# Tuning an antibody Fv against a YCII-related protein

A tryptophan set among methionines marks this site on a YCII-related domain-containing protein from Nitrososphaerota. The surface is mostly helical, with charged residues alongside the hydrophobic ones and a short loop at one edge.

Target sequence: MTEFIVLYNAPKSAQDKCKDMSPDEMSKMMEAWMKWAENCGEHLVDMGSILGNGKHLDTSGSTSSSSEVGGYSIMQADNVAKVEELLKENPHLKMGDGFHIEIHEKMPLPKC

Starting Fv: VH: EVQLVQSGAEVKKPGASVKVSCKASGYTFTDYMAHWVRQAPGQGLEWMGRITPDSGGTNYAQKFQGRVTMTRDTSISTAYMELSRLRSDDTAVYYCARLSLLYWGQGTLVTVSS VL: QSVLTQPPSVSEAPRQRVTISCSGSSSLSGWFAVHWYQQLPGKAPKLLIYYDDNRPAGVSDRFSGSKSGTSASLAISGLQSEDEADYYCAALDMNRLIAVFGGGTKLTVL

Predicted complex (target, then binder):
């Protein structure tokens, strides 16, 4: 099976939504993620992590990242269509406007 | 209000089995996973496993693999934990709790004595 | 197996502040949260702190939680004799879909 990096994107203003959630809302979200993971089975290689404190580094130095990436997972499947099918049920897509997922295939190193 | 009401205390002999029930109310039972946790006298909390009421899927702690069976009946919002081949060191209070661990049942004392 | 590590006991004088640590291994990385429980003698565990630093209604603001990386802390200020209890941390391991508990910490108010 081919591995894919799955990036969970959200607007910067919305990435703090979890801070305002009630205990029951937080619990339901965690349950939804665990149910999704259970349904993915072997296709979910790594649930991943929430990402924060991002940096942008270029030849001019280091600044805070403007990226909307707020988390990642690692998935595997025979093709990207299977990964898309599983991700349609992912809780991230139910969080509101601007929440979206990017799927990138892990490519082999090119021969030189 | 969320409530988890467990079955009453039990006294068992070594080698027997016990089945503890946990009836949920105040929430949609199939939306939340349930844990089973025990505490032997004078000991800490010990995770035994969990069940997903929607799918019936389970995950057991290695220590209990082969002796524990967790089931549920979604029609009456009830989870069950059965522990077989009981030993005296299985004497404990057994708790059910929602996955968040925010809501716990009242506990069920199981005493295993010869 | 790597689980949550707590000191077996801590002690401090009345009206002072104490901190109880809870350390996880890197195997608990990814989407996990830490809860804290107080267990008075002969009683069921009572939730003090949920999802790292949130306090339920009815729990004194003398109790506070924090988390950094795989380490978490429960702080208790203005210690009272009624705070003598066992304290447990718990975490959800989202990659393994399991809950883990610390071994517990006995607090003595001297």
């Amino acid at each position: 099976m081919t591995e894919f990096i799955v990036l969970y994107n959200a607007p910067k203003s919305a990435q703090d939504k979890c801070k305002d959630m009630s205990p029951d809302e937080m619990s339901k979200m965690m349950e939804a993620w665990m149910k999704w993971a259970e349904n993915c089975g072997e296709h979910l290689v790594d649930m991943g992590s929430i990402l924060g404190n991002g940096k942008h580094l270029d030849t001019s130095g280091s600044t805070s990242s403007s990226s909307e990436v707020g988390g990642y997972s690692i998935m595997q499947a025979d093709n990207v269509a299977k990964v898309e099918e599983l991700l349609k049920e992912n809780p991230h897509l139910k969080m509101g406007d601007g929440f979206h997922i990017e799927i990138h295939e892990k490519m082999p190193l090119p021969k030189c | 209000e969320v409530q988890l009401v467990q079955s009453g205390a039990e006294v068992k002999k070594p080698g027997a089995s016990v089945k503890v029930s946990c009836k949920a109310s105040g929430y949609t039972f199939t939306d939340y996973m349930a844990h089973w946790v025990r505490q032997a006298p004078g000991q800490g909390l010990e995770w035994m496993g969990r069940i997903t009421p929607d799918s019936g899927g389970t995950n057991y702690a290695q220590k209990f693999q082969g002796r524990v069976t967790m089931t549920r009946d979604t029609s009456i919002s009830t989870a069950y934990m059965e522990l077989s081949r009981l030993r005296s060191d299985d004497t404990a209070v057994y708790y059910c709790a929602r996955l968040s661990l925010l809501y716990w049942g009242q506990g069920t004392l199981v005493t295993v004595s010869s | 197996q790597s689980v949550l590590t707590q000191p077996p006991s801590v002690s401090e004088a009345p009206r002072q502040r104490v901190t109880i640590s809870c350390s996880g291994s890197s195997s608990l990385s990814g989407w996990f949260a830490v809860h804290w429980y107080q267990q008075l003698p002969g009683k069921a565990p009572k939730l003090l702190i949920y999802y790292d630093d949130n306090r339920p209604a009815g729990v004194s603001d003398r109790f506070s939680g924090s988390k950094s990386g795989t380490s978490a802390s429960l702080a208790i200020s203005g210690l009272q004799s009624e705070d003598e209890a066992d304290y447990y941390c718990a975490a959800l391991d989202m990659n393994r879909l399991i809950a883990v508990f610390g071994g517990g910490t006995k607090l003595t108010v001297l």

All structures and outcomes here are computed predictions, untested by experiment. Numbering is sequential along each chain, not a standard antibody scheme. Binder residues are marked VH or VL, and unmarked ones belong to the target. Each design is compared with the parent, meaning the best design so far.

At the start, VL supplies much of the hydrophobic contact, reaching M26, M30, W33, M34 and M47. VH makes most of the polar contacts, with D24, S27, E31, K35 and E38.

## 1. VH M33→L, VH Y103→R, VL G30→K

VH M33 in CDR-H1 lies against E31, M34 and K35, and its backbone hydrogen-bonds to E31. VH Y103 in CDR-H3 hydrogen-bonds to D24, while VL G30 in CDR-L1 grazes G48 and S49.

Predicted binding is weaker. The arginine forms a salt bridge with D24, but the leucine only brushes E38, the lysine only skims D46 and G48, and VL W31 leaves W33. Losing the methionine's packing is a plausible cause, though the swaps cannot be separated.

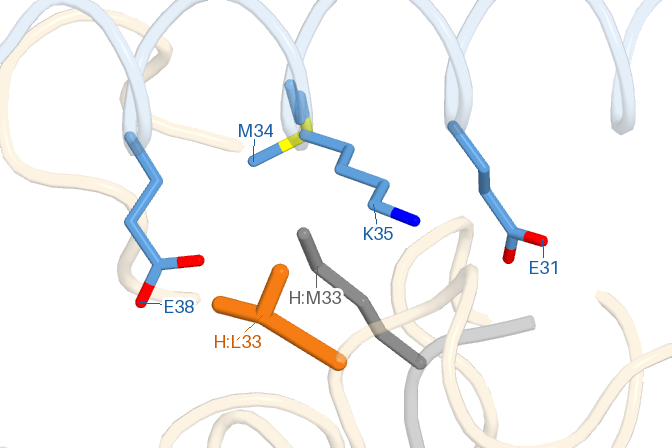
VH M33→L, with the old side chain gray, the new one orange, and target residues E31, M34, K35 and E38 blue. Here and below, any dashes link polar atoms that lie close in one sampled model; some don't hold up in repeat predictions, and the text doesn't count them.

## 2. VH L101→V

This CDR-H3 leucine makes no lasting contact with the target.

The design is superior by the score and becomes the parent. Valine has no steady contact either, and VL W31 loses its packing on I50, so the contacts do not explain the gain.

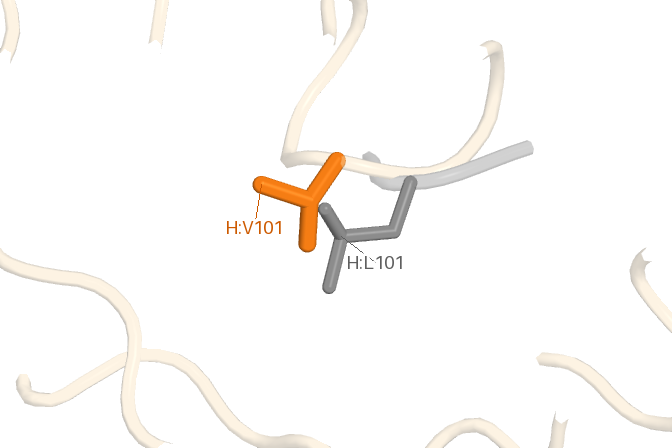
VH L101→V, with no target residue near enough to draw.

## 3. VH F29→D, VH G57→K, VH Y103→F

VH F29 in CDR-H1 has no regular target partner, VH G57 in CDR-H2 just reaches E38, and VH Y103 hydrogen-bonds to D24.

Predicted binding is stronger, and all three swaps carry forward. The lysine lies against E38, while the aspartate and phenylalanine make no steady contact. The model gains backbone hydrogen bonds from VH D31 to K35 and VH S100 to S27, plus VH M33 packing on K35. VH S55 loses its bond to E38, and VH Y32 leaves S27. A positive charge beside E38 may help, but no swap can be credited alone.

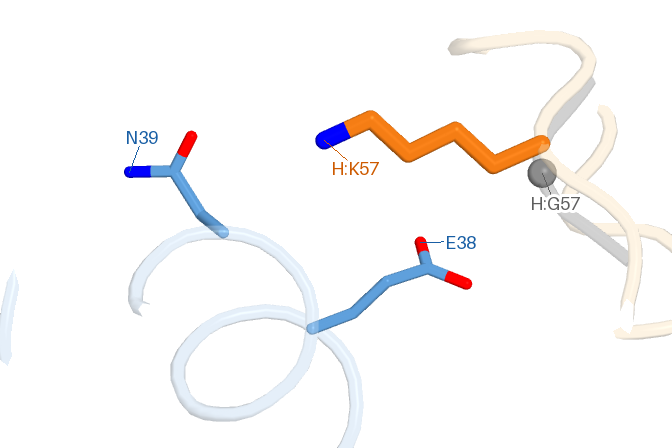
VH G57→K beside target E38 and N39.

## 4. VH M33→K, VL W31→I, VL Y51→R

VH M33 rests on E31, M34 and K35. VL W31 in CDR-L1 covers M30, W33 and M47, and VL Y51 in CDR-L2 meets M26 and M30.

This design is far inferior by the score. Its pose is too uncertain for contacts to be read. Putting charges against methionines while removing an aromatic ring probably suits this surface poorly.

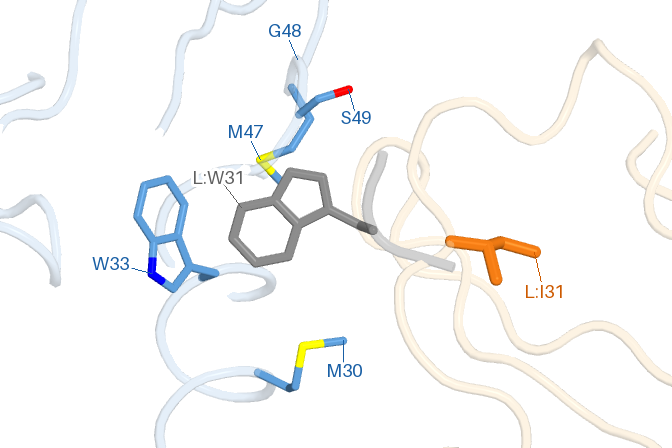
VL W31→I laid onto the parent's pose, with target M30, W33, M47, G48 and S49.

## 5. VH V101→K

The valine introduced earlier now lightly touches S27.

Predicted binding is much weaker, even though the lysine forms a salt bridge with D24. Valine beats both leucine and lysine here, which suggests that CDR-H3 prefers a compact side chain for its own shape. An added ion pair does not guarantee a gain.

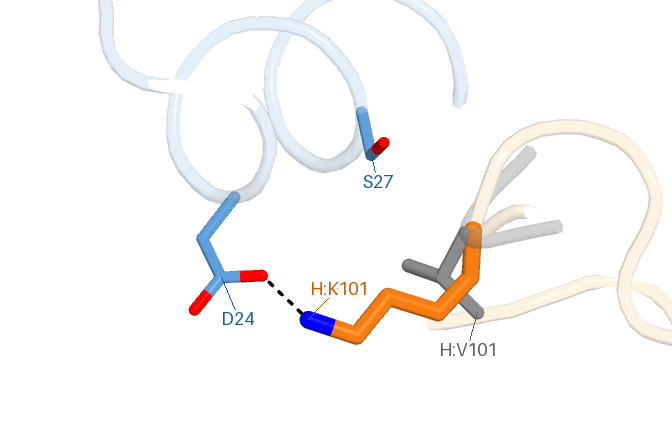
VH V101→K with target D24 and S27.

## 6. VH Y32→E

The ring of this CDR-H1 tyrosine sits against E31.

By the score, the swap is inferior. Glutamate only grazes K28 and E31. VH D31 gains a salt bridge with K35, while VH S100 trades its earlier S27 and E31 contacts for a backbone bond to E31. The likely cost is replacing a packing surface with a negative charge beside another one.

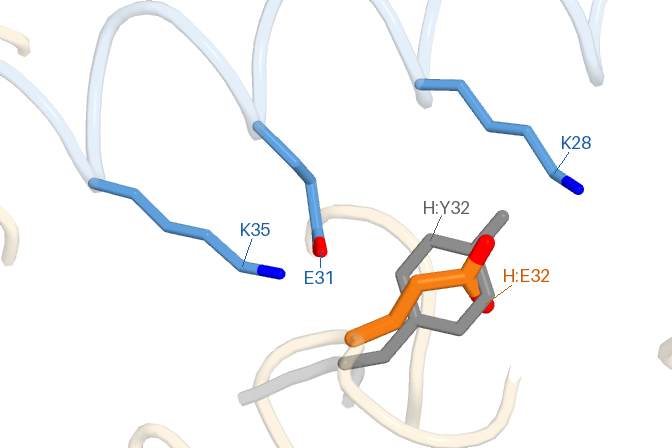
VH Y32→E near target K28, E31 and K35.

## 7. VH S100→K, VL Y50→M, VL M94→L

VH S100 in CDR-H3 hydrogen-bonds to S27 and E31. The framework residue VL Y50 leans on P23, and VL M94 in CDR-L3 nestles among M30, W33, M34 and M47.

Predicted binding is far weaker, and no reliable pose emerges. Lysine may crowd the helix, and branched leucine may fit less well than flexible methionine, but the blame cannot be assigned.

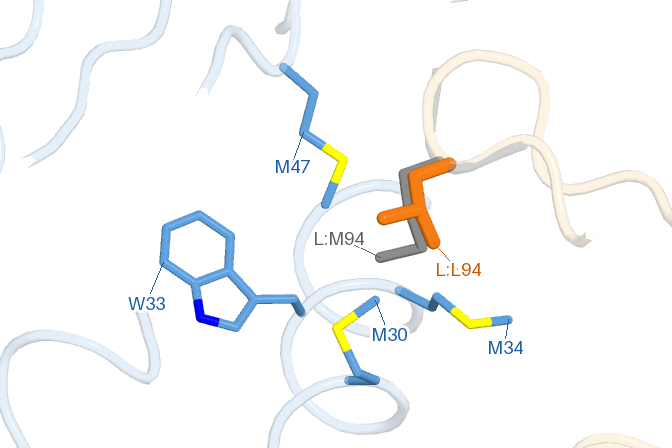
VL M94→L with target M30, W33, M34 and M47.

## 8. VL W31→Y, VL Y50→F, VL Y51→R

In the parent, VL W31 contacts M30, W33 and M47, VL Y50 contacts P23, and VL Y51 contacts M26 and M30.

The combination is inferior by the score. Phenylalanine keeps P23, and arginine keeps both methionines while hydrogen-bonding to S27 and the P23 backbone. The new tyrosine bonds to the M47 backbone and lies along M47, G48 and S49, giving up M30 and W33. VL M94 also loses W33, so thinner coverage of that tryptophan may outweigh the new hydrogen bonds.

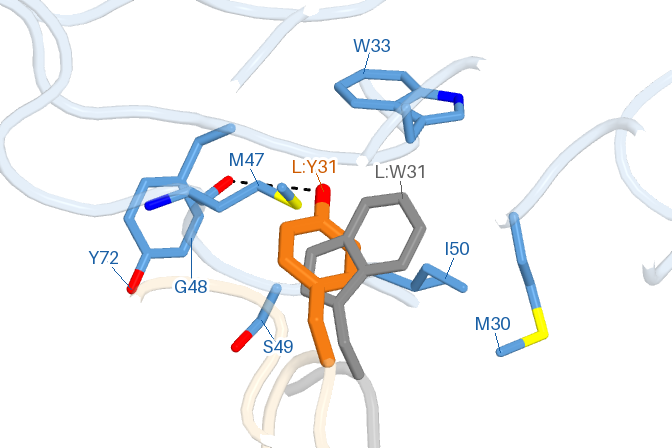
VL W31→Y with target residues including M30, W33 and M47 through I50.

## 9. VH L99→V

This CDR-H3 leucine touched E31 and M34 at the start but has no steady contact in the current parent.

Valine gives stronger predicted binding and is kept. It only brushes S27, VL N54 settles against P23, and VH S100 loses its hydrogen bonds to S27 and E31. The benefit is probably indirect, perhaps from a smaller side chain letting the Fv seat differently.

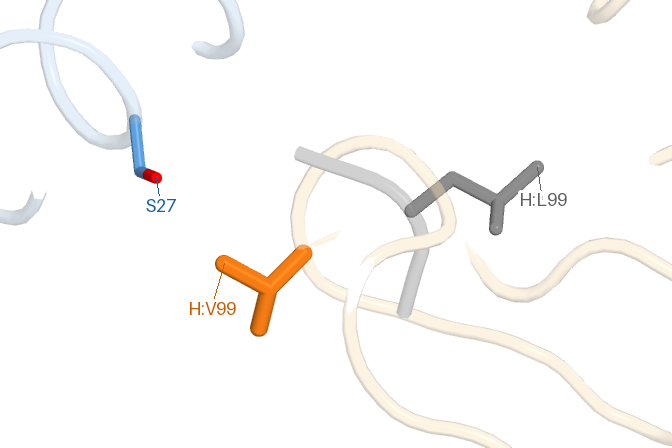
VH L99→V next to target S27.

## 10. VH L102→E

Further along CDR-H3, this leucine makes only glancing contact with S27.

The result is far inferior by the score. Glutamate hydrogen-bonds to S27 and VL W31 gains contacts with M47 and G48, but VH T30 loses its backbone bond to K35. One possibility is that the new bond cannot repay the cost of taking a carboxylate partly out of water.

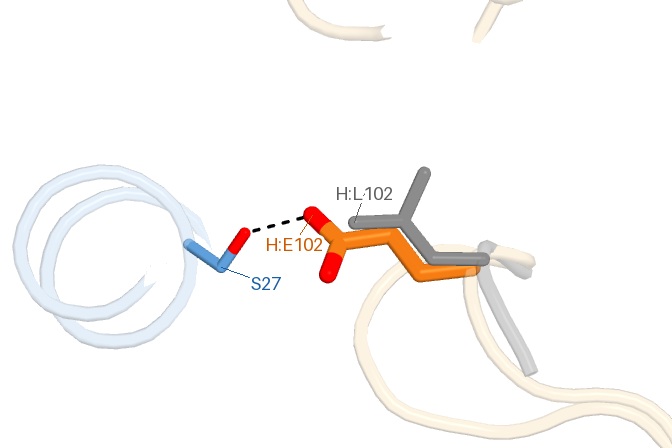
VH L102→E with target S27.

## 11. VH T30→D, VH L102→E, VL P56→L

VH T30 in CDR-H1 bonds to K35 through its backbone, VH L102 skims S27, and VL P56 in CDR-L2 has no steady contact.

Predicted binding is much weaker. Neither acid holds a target contact, and the new leucine just reaches P23, which VL N54 leaves. VH D54 gains packing on K35. Since VH L102→E is very costly alone, it could account for this result.

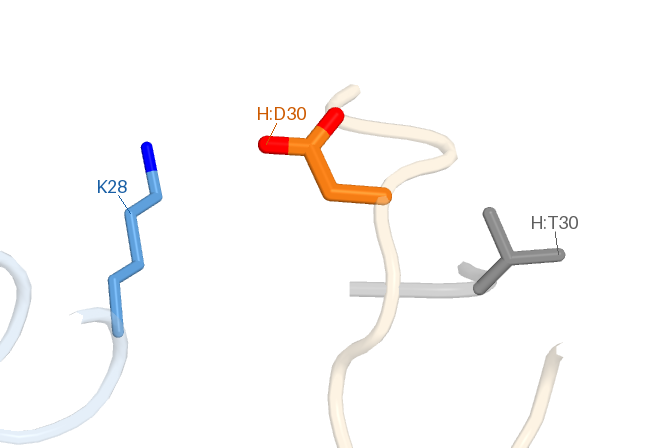
VH T30→D near target K28, with the parent laid onto the new pose.

## 12. VL A33→G

This CDR-L1 alanine has no persistent target contact.

Glycine is inferior by the score. It makes no steady contact either, but other residues shift: VL W31 picks up Y8 and G48, VL Y51 stops packing on S27, and VL N54 leaves P23. Removing the methyl group may loosen the loop.

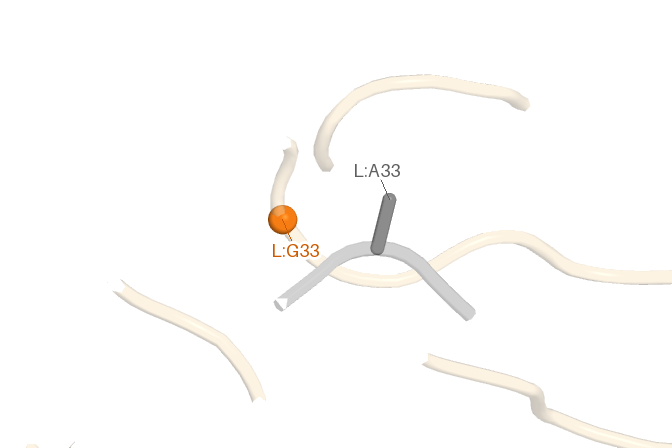
VL A33→G, with no target residue close enough to show.

## 13. VH S100→L

In this parent, the serine lightly touches S27, M30 and E31.

Predicted binding is weaker. Both the leucine and VL Y51 gain packing on M30, while VL N54 loses P23. Extra bulk may disturb how the Fv sits, which would also fit the lysine in design 7, although that came with other swaps.

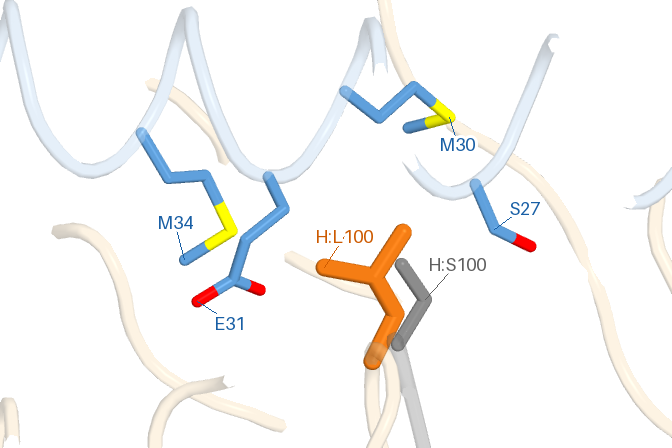
VH S100→L among target S27, M30, E31 and M34.

## 14. VL M94→W

This methionine sits in the cluster of M30, W33, M34 and M47.

The score marks tryptophan as inferior. It touches the same residues, but VH T30 loses its backbone bond to K35. A large, rigid ring probably adapts to this space less well than an unbranched, flexible chain.

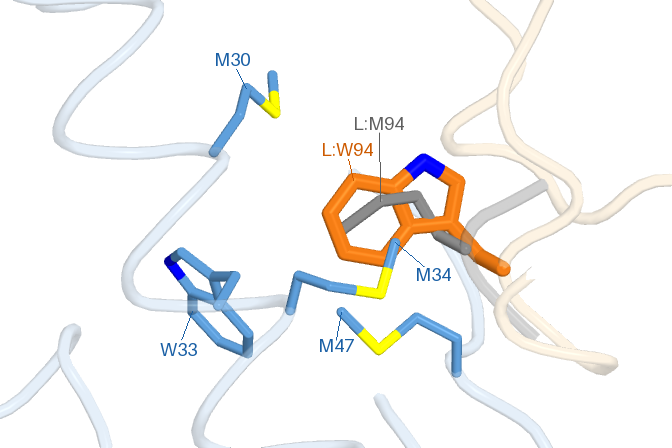
VL M94→W among target M30, W33, M34 and M47.

## 15. VL Y51→W

The tyrosine now lies across P23, M26 and S27 and hydrogen-bonds to S27.

Predicted binding is about the same, so the parent stays. Tryptophan preserves those contacts and adds M30 and a bond to the P23 backbone. The position seems to accept either aromatic, with no clear reward for the larger one.

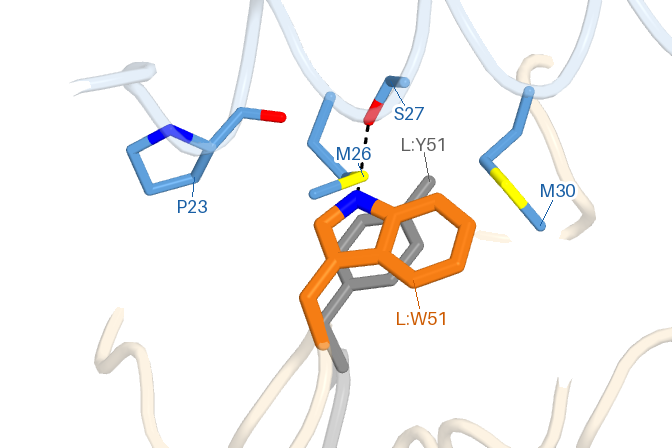
VL Y51→W against target P23, M26, S27 and M30.

## 16. VL G30→E

This glycine grazes the target loop at G48, S49 and I50.

With glutamate, predicted binding is weaker. It only skims G48 and S49, though VH S100 gains hydrogen bonds to E31. Like the lysine in design 1, it finds no firm partner, and CDR-L1 may need glycine's backbone freedom.

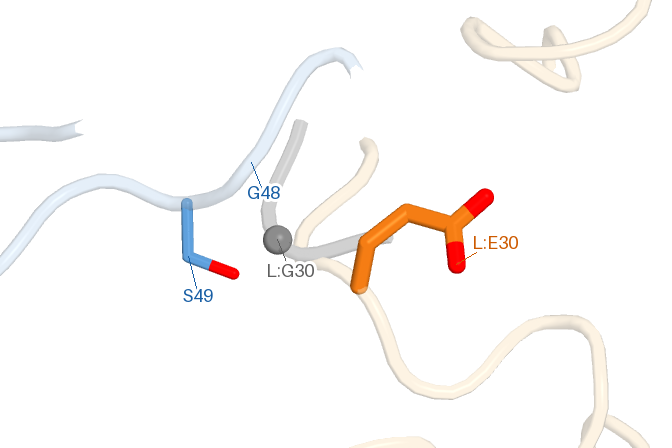
VL G30→E beside target G48 and S49.

## 17. VH M33→S

The methionine spans E31, M34 and K35, with its backbone bonded to E31.

Serine is far inferior by the score. It keeps the backbone bond and adds a side-chain bond to E31, but the packing disappears. New VH Y32 contacts with D24 and K28 do not compensate. The long nonpolar side chain appears to be what matters, consistent with the losses in the combined designs carrying leucine or lysine here.

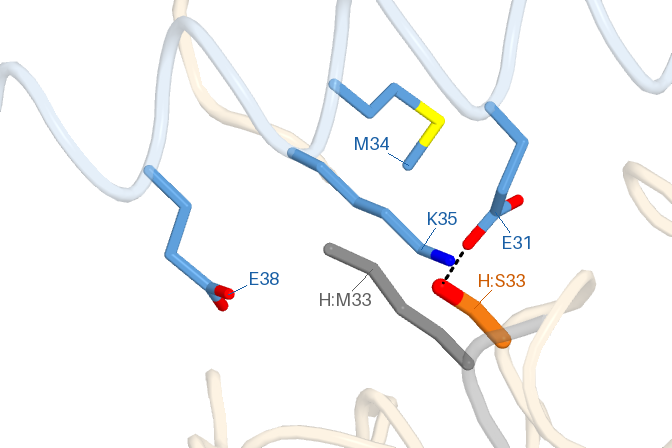
VH M33→S with target E31, M34, K35 and E38.

## 18. VL L97→W

This CDR-L3 leucine fits against M34, A37 and E38.

Predicted binding is far weaker. Tryptophan retains only M34. VH T30 and VH D31 lose their backbone bonds to K35, and VH M33 stops packing on E31. The ring is probably too large, displacing the helix from CDR-H1.

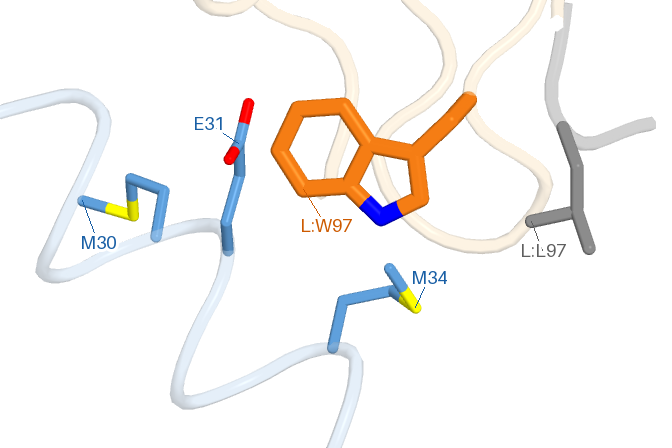
VL L97→W with target M30, E31 and M34, the parent laid onto the new pose.

## The best design and what the target wants

Design 9 is the best overall: VH: EVQLVQSGAEVKKPGASVKVSCKASGYTDTDYMAHWVRQAPGQGLEWMGRITPDSGKTNYAQKFQGRVTMTRDTSISTAYMELSRLRSDDTAVYYCARVSVLFWGQGTLVTVSS VL: QSVLTQPPSVSEAPRQRVTISCSGSSSLSGWFAVHWYQQLPGKAPKLLIYYDDNRPAGVSDRFSGSKSGTSASLAISGLQSEDEADYYCAALDMNRLIAVFGGGTKLTVL

It carries VH F29→D, VH G57→K, VH L99→V, VH L101→V and VH Y103→F, with VL unchanged. Its predicted binding is far stronger than that of the start, and its interface is modelled with confidence.

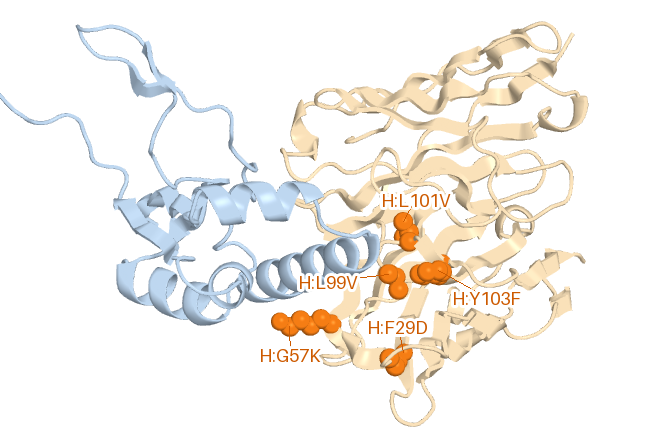
The final complex, with the target pale blue, the binder pale orange, and side chains that differ from the start as orange spheres.

The predictions favor close hydrophobic packing around M30, W33, M34 and M47. That means flexible methionines at VH 33 and VL 94, a moderately sized leucine at VL 97 and, on evidence from combined swaps only, tryptophan at VL 31. Either tyrosine or tryptophan serves at VL 51, over P23, M26 and S27.

On the polar side, the favored model holds K35 with the VH T30 and VH D31 backbones and a salt bridge from VH D54. It surrounds E38 with VH R50, VH T52 and VH K57, while VL N95 hydrogen-bonds to D46 and the M47 backbone. Tyrosine is preferred to glutamate at VH 32, beside E31.

In CDR-H3, the predictions favor compact, uncharged residues: valine at VH 99 and VH 101, with serine between them. They disfavor lysine at VH 101, glutamate at VH 102, tryptophan at VL 94 or VL 97, and the tested replacements of VL G30 and VL A33. They also argue against giving up well-fitted packing for an extra hydrogen bond or salt bridge.